# Substitutions in a minibinder against a DUF2190 family protein

The target is a DUF2190 family protein from Planctomycetota, or possibly one domain of it. The site consists mostly of loops that mix hydrophobic and acidic side chains.

Target sequence: MQAQFVHDGKAVDFTPTVDVAVGSIVIQGDLVGITKRDIKAGSLGSIAVEGVFDIPKDPALAVEFEAGTKVYVDEDGAVVADDVGTTYLGKVVNDAAATDSFVRVRLSQ

Starting binder, 72 residues: GYIIEEMVPAKEGYTSFKMYDLNTGEFFYVSAKYENGVLKLTFYRPGYRKMKVSPETEREVRRIVIEALRNQ

All structures are computed, as is every judgment that a substitution strengthens or weakens binding; none is measured.

The binder's strands meet the target loop around Pro59, Ala60 and Leu61, while a binder loop runs alongside target Val80, Ala81 and Asp82. Each candidate carries one substitution and is compared with the parent, the best design so far.

## Tyrosine 44 to threonine

With tyrosine 44 changed to threonine, the complex is predicted to be much less stable. In the parent, Tyr44 on the fourth strand hydrogen-bonds to target Asp58 and rests against Leu61. Threonine keeps a hydroxyl but is probably too short to do the same, and the candidate cannot be placed reliably on the target.

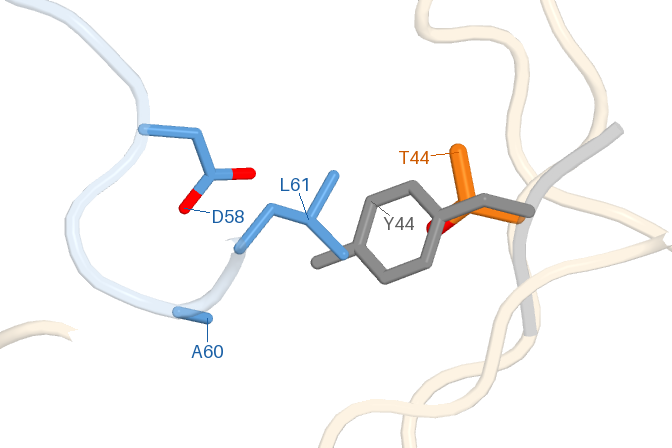
Tyrosine 44 (gray) to threonine (orange), overlaid on the parent's pose, with target Asp58, Ala60 and Leu61 (blue). Dashes in these pictures mark polar contacts in a single prediction; the text goes by what most predictions agree on, which may be fewer bonds.

## Tyrosine 44 to valine

Changing tyrosine 44 to valine is expected to weaken binding. No dependable bound structure emerges. Valine is hydrophobic, but it lacks both a hydroxyl for target Asp58 and a broad ring to cover Leu61, which may account for the loss.

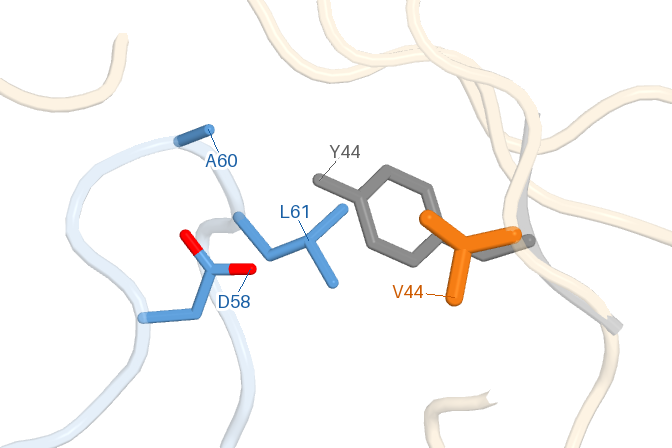
Tyrosine 44 to valine, overlaid on the parent's pose, with target Asp58, Ala60 and Leu61.

## Serine 16 to methionine

Predicted affinity after changing serine 16 to methionine stands far below the parent's. Ser16, on the second strand, lies against target Leu61. The candidate's placement is uncertain, but a larger side chain plausibly crowds the target loop.

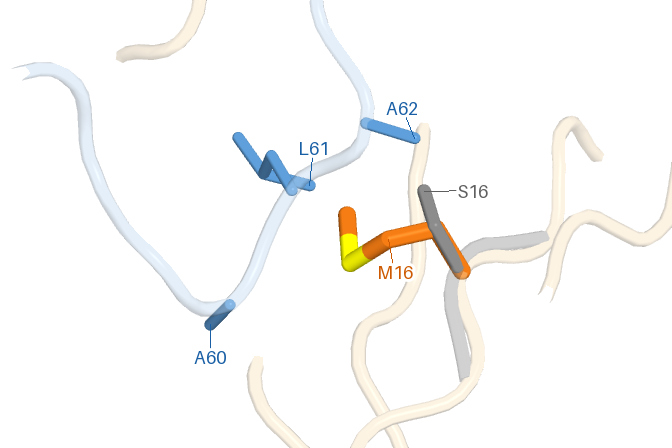
Serine 16 to methionine, overlaid on the parent's pose, with target Ala60, Leu61 and Ala62.

## Alanine 10 to glutamate

The candidate carrying alanine 10 to glutamate greatly underperforms the parent in modelled binding. Ala10, on the first strand, contacts target Leu61, whereas the candidate has no well-defined binding mode. Added bulk and charge probably fit poorly against that nonpolar surface.

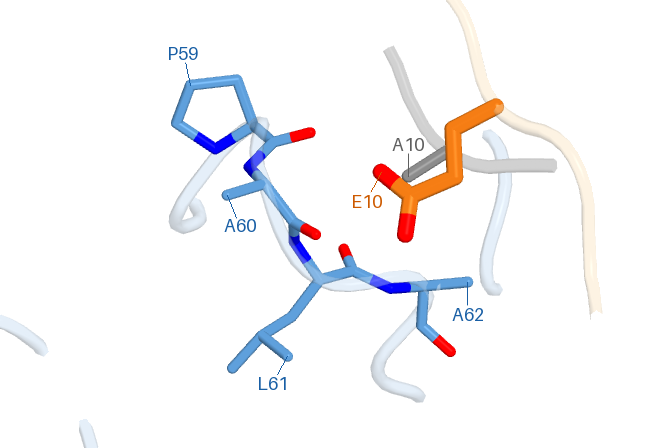
Alanine 10 to glutamate, overlaid on the parent's pose, with target Pro59 through Ala62.

## Proline 46 to arginine

Modelling suggests that the binder loses affinity when proline 46 becomes arginine. Pro46 only grazes target Asp82, and the arginine's contacts cannot be assigned, so contacts do not explain the result. Proline's rigidity may help position binder Gly47, whose backbone hydrogen-bonds to that of target Ala81 and Asp82.

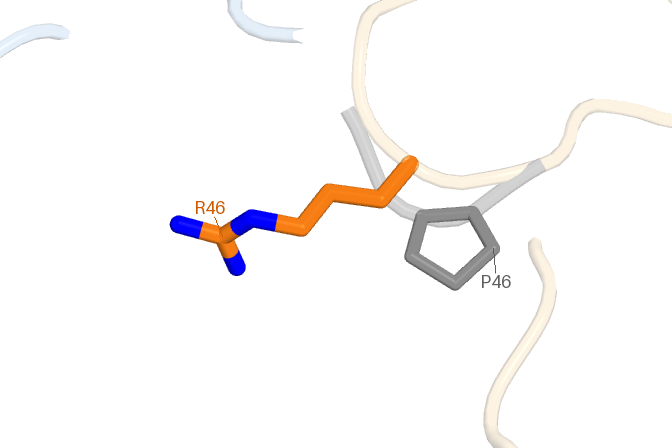
Proline 46 to arginine, overlaid on the parent's pose, with no target residue near enough to draw.

## Tyrosine 29 to tryptophan

Following the change of tyrosine 29 to tryptophan, the computed complex is far less stable. Tyr29, on the third strand, makes only marginal contact with target Leu61, and the candidate's orientation is unresolved. The larger ring may disturb neighbouring binder side chains, though the contacts leave the cause open.

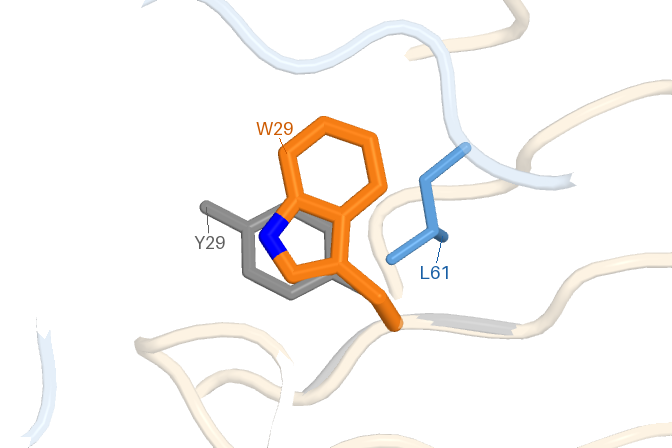
Tyrosine 29 to tryptophan, overlaid on the parent's pose, with target Leu61.

## Tyrosine 44 to arginine

Changing tyrosine 44 to arginine is predicted to make binding much weaker. Arginine could in principle pair with target Asp58, yet no credible complex results. Together with threonine and valine, this suggests that the position needs tyrosine's combination of a ring against target Leu61 and a hydroxyl within reach of Asp58.

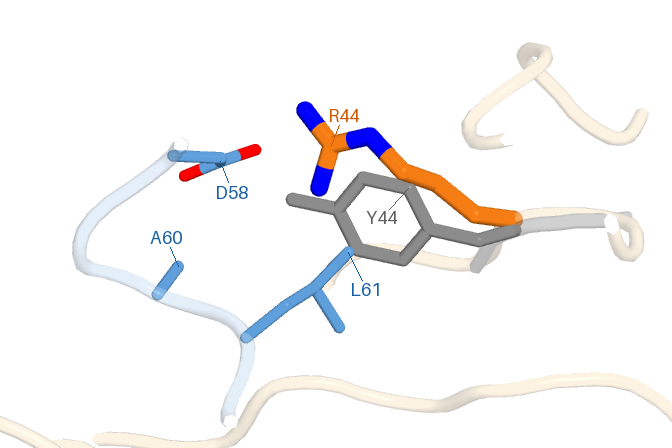
Tyrosine 44 to arginine, overlaid on the parent's pose, with target Asp58, Ala60 and Leu61.

## Tyrosine 14 to lysine

With tyrosine 14 changed to lysine, computed affinity falls far below the parent's. Tyr14, on the second strand, covers target Ala60. The lysine cannot be located with confidence, but a flexible, charged chain is probably a poor replacement for a flat aromatic face.

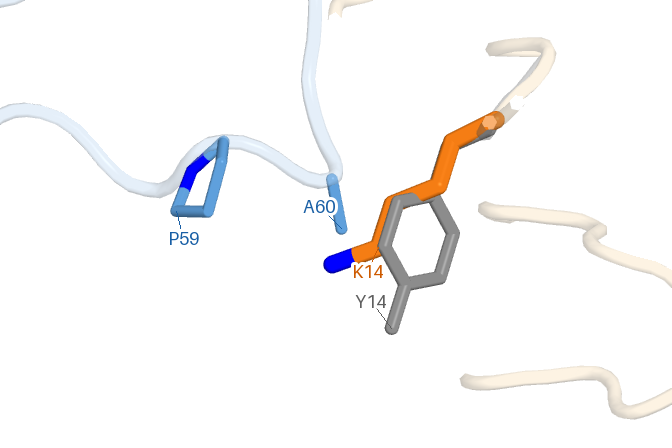
Tyrosine 14 to lysine, overlaid on the parent's pose, with target Pro59 and Ala60.

## Arginine 49 to serine

The binder carrying arginine 49 to serine outperforms the parent in predicted binding. Arg49, in the binder loop, lies across target Val80, Asp82 and Gly85 and hydrogen-bonds to the Val84 backbone. Ser49 instead hydrogen-bonds to Asp82 through both its side chain and its backbone.

Binder Arg45 now meets target Val84 and binder Tyr48 meets Val80, although binder Val8 loses contact with Ala62. The small polar residue may satisfy the aspartate while making room for its neighbours. This candidate becomes the parent.

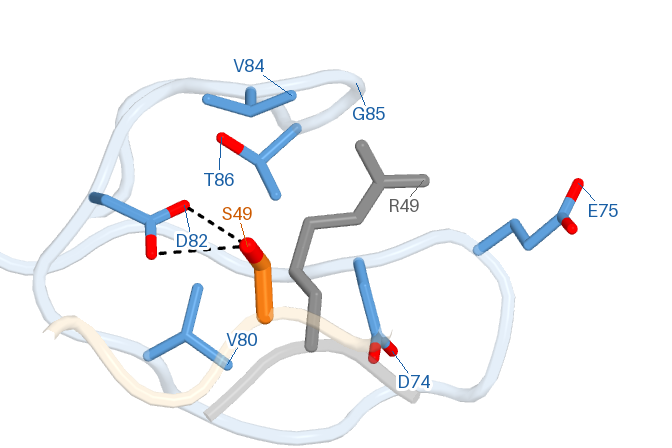
Arginine 49 to serine, with target residues including Val80, Asp82, Val84 and Gly85.

## Serine 49 to tyrosine

Modelling indicates a large loss of affinity when serine 49 becomes tyrosine. No trustworthy bound arrangement is found. Tyrosine's hydroxyl probably sits too far out to reproduce serine's bond with target Asp82, and, as with arginine, bulk seems unfavourable here.

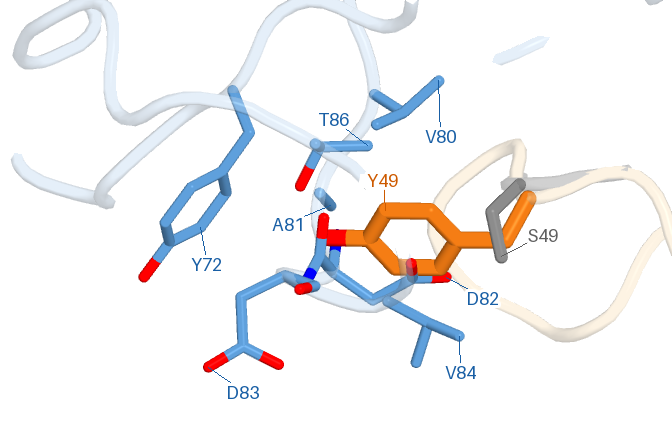
Serine 49 to tyrosine, overlaid on the parent's pose, with target residues including Val80, Asp82 and Val84.

## Glutamate 12 to asparagine

After glutamate 12 is changed to asparagine, the modelled complex is much less stable. Glu12, in the loop between the first two strands, leans on target Pro59, which Asn12 hardly reaches. Binder Tyr48 also loses contact with target Phe65. Glutamate's length may matter, although these modest changes do not fully explain so large an effect.

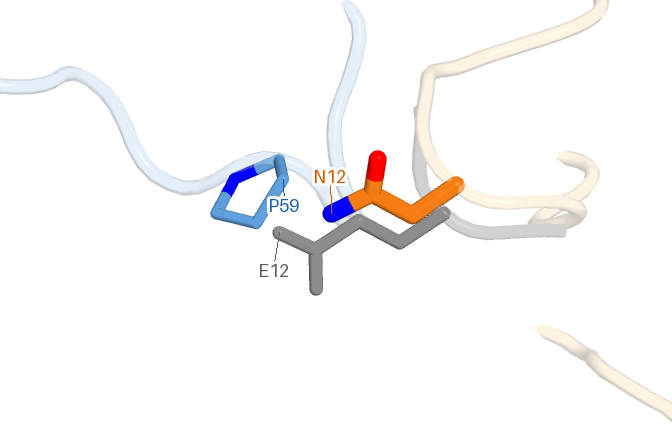
Glutamate 12 to asparagine, with target Pro59.

## Glutamate 12 to isoleucine

Changing glutamate 12 to isoleucine is expected to weaken binding greatly. The structure is too uncertain to show whether contact with target Pro59 survives. Asparagine and isoleucine are both shorter than glutamate and uncharged, so either reach or charge could be responsible.

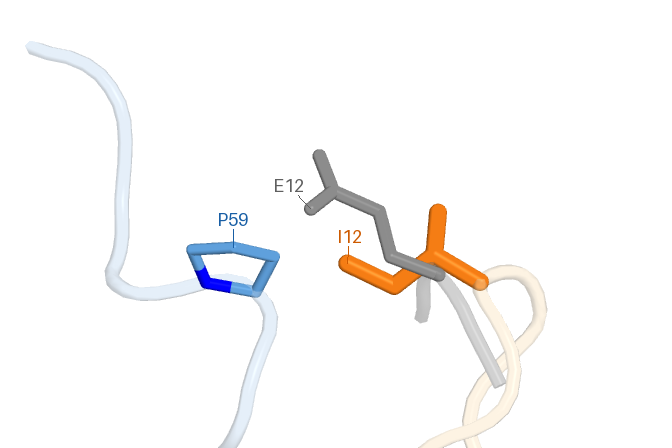
Glutamate 12 to isoleucine, overlaid on the parent's pose, with target Pro59.

## Alanine 10 to isoleucine

Predicted affinity after changing alanine 10 to isoleucine stands below the parent's. In this parent, Ala10 contacts target Ala60 and Leu61, and Ile10 adds Ala62. Binder Tyr29 also gains contact with Leu61, and binder Ser31 a hydrogen bond to the Ala60 backbone.

However, binder Lys11 loses both its packing and its backbone hydrogen bond with target Pro59. A larger residue at position 10 may push its neighbour away, at a cost that the added contacts do not repay.

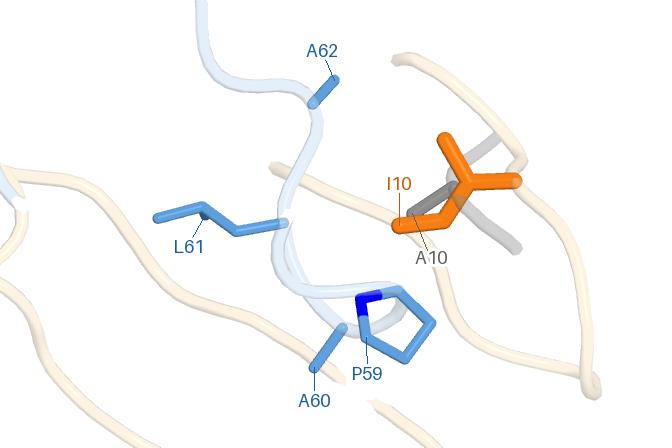
Alanine 10 to isoleucine, with target Pro59 through Ala62.

## Serine 16 to isoleucine

The candidate with serine 16 changed to isoleucine falls far short of the parent in computed binding. Here Ser16 just brushes target Ala60, Leu61 and Ala62, whereas Ile16 presses on Leu61. Hydrogen bonds appear from binder Ser31 to the Ala60 backbone and from the binder's Tyr48 backbone to Asp82.

Meanwhile, binder Ala10 parts from target Ala60, and Tyr48 from target Phe65 and Ala81. As with methionine, extra bulk seems to upset the surrounding fit.

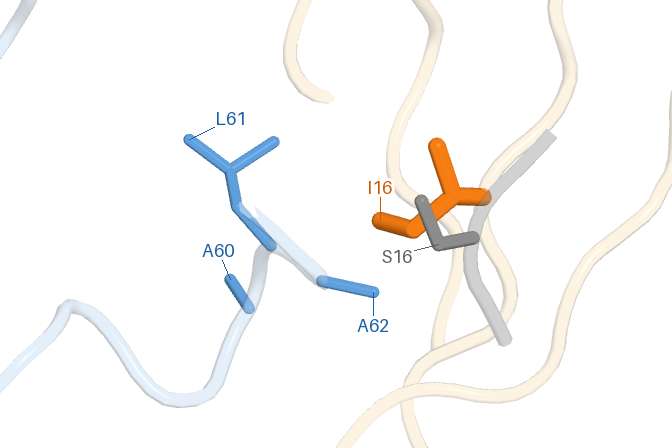
Serine 16 to isoleucine, with target Ala60, Leu61 and Ala62.

## Tyrosine 14 to tryptophan

Modelling suggests that the binder gains affinity when tyrosine 14 becomes tryptophan. Both rings cover target Ala60. Binder Ser31 gains a hydrogen bond to the Ala60 backbone, and binder Tyr44 recovers the bond to Asp58 seen in the starting design. Given the lysine result, a broad aromatic face probably helps seat the target loop. Trp14 is carried forward with Ser49.

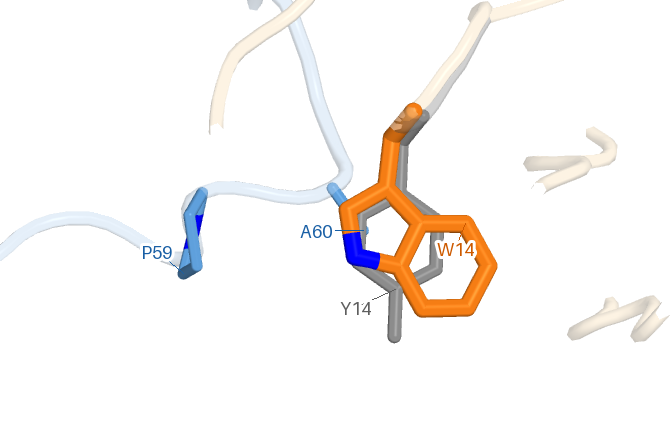
Tyrosine 14 to tryptophan, with target Pro59 and Ala60.

## Threonine 42 to isoleucine

Following the change of threonine 42 to isoleucine, the complex is predicted to be more stable. Thr42, on the fourth strand, has no persistent target contact, and Ile42 only skims target Ala60. Binder Val8 regains contact with Ala62, while binder Ser16 settles against Leu61 and hydrogen-bonds to the Ala62 backbone.

Binder Ser49 loses its backbone bond to target Asp82, and binder Lys50 its salt bridge with Asp76. The benefit is probably indirect, perhaps because a hydrophobic, strand-favouring residue firms up the sheet. Ile42 is retained.

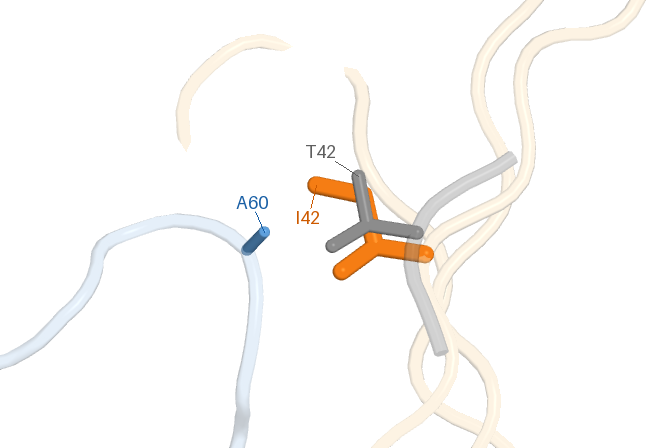
Threonine 42 to isoleucine, with target Ala60.

## The final design and what the target favours

The best design combines arginine 49 to serine, tyrosine 14 to tryptophan and threonine 42 to isoleucine. It is predicted to bind far better than the starting design, with a confidently modelled interface.

Final sequence: GYIIEEMVPAKEGWTSFKMYDLNTGEFFYVSAKYENGVLKLIFYRPGYSKMKVSPETEREVRRIVIEALRNQ

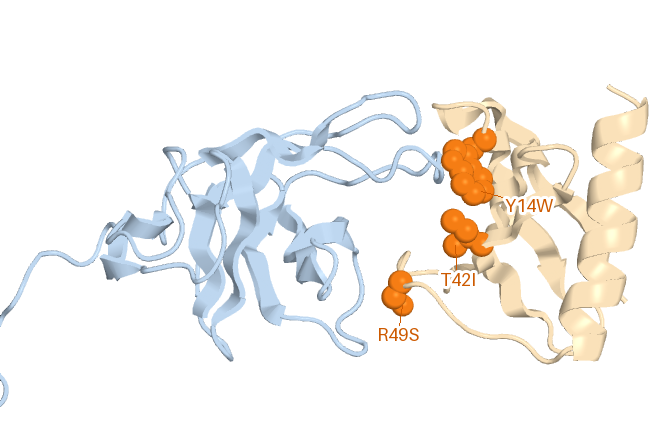
The whole final complex, with the target in pale blue, the binder in pale orange and the side chains that differ from the start as orange spheres.

The predictions favour aromatic and small side chains working together around the target loop from Asp58 to Phe65. Binder Trp14 covers Ala60, Tyr44 engages Asp58 and Leu61, and Tyr29 meets Leu61 and Val63. Small residues at binder positions 10 and 16 appear to let that loop approach closely, where binder Lys11, Ser16 and Ser31 hydrogen-bond to its backbone. Glutamate is preferred at position 12, against target Pro59, and isoleucine over threonine at the peripheral position 42.

Around target Asp82, the predictions favour a binder loop that keeps Pro46 and has a small hydrogen-bonding residue at position 49. Within it, Gly47 pairs with the target backbone and Tyr48 bridges both parts of the site, although neither is varied here.

The changes to avoid, on these predictions, are added bulk at binder positions 10, 16, 29 and 49, loss of the ring at 14 or 44, shorter neutral residues at 12, and arginine in place of Pro46.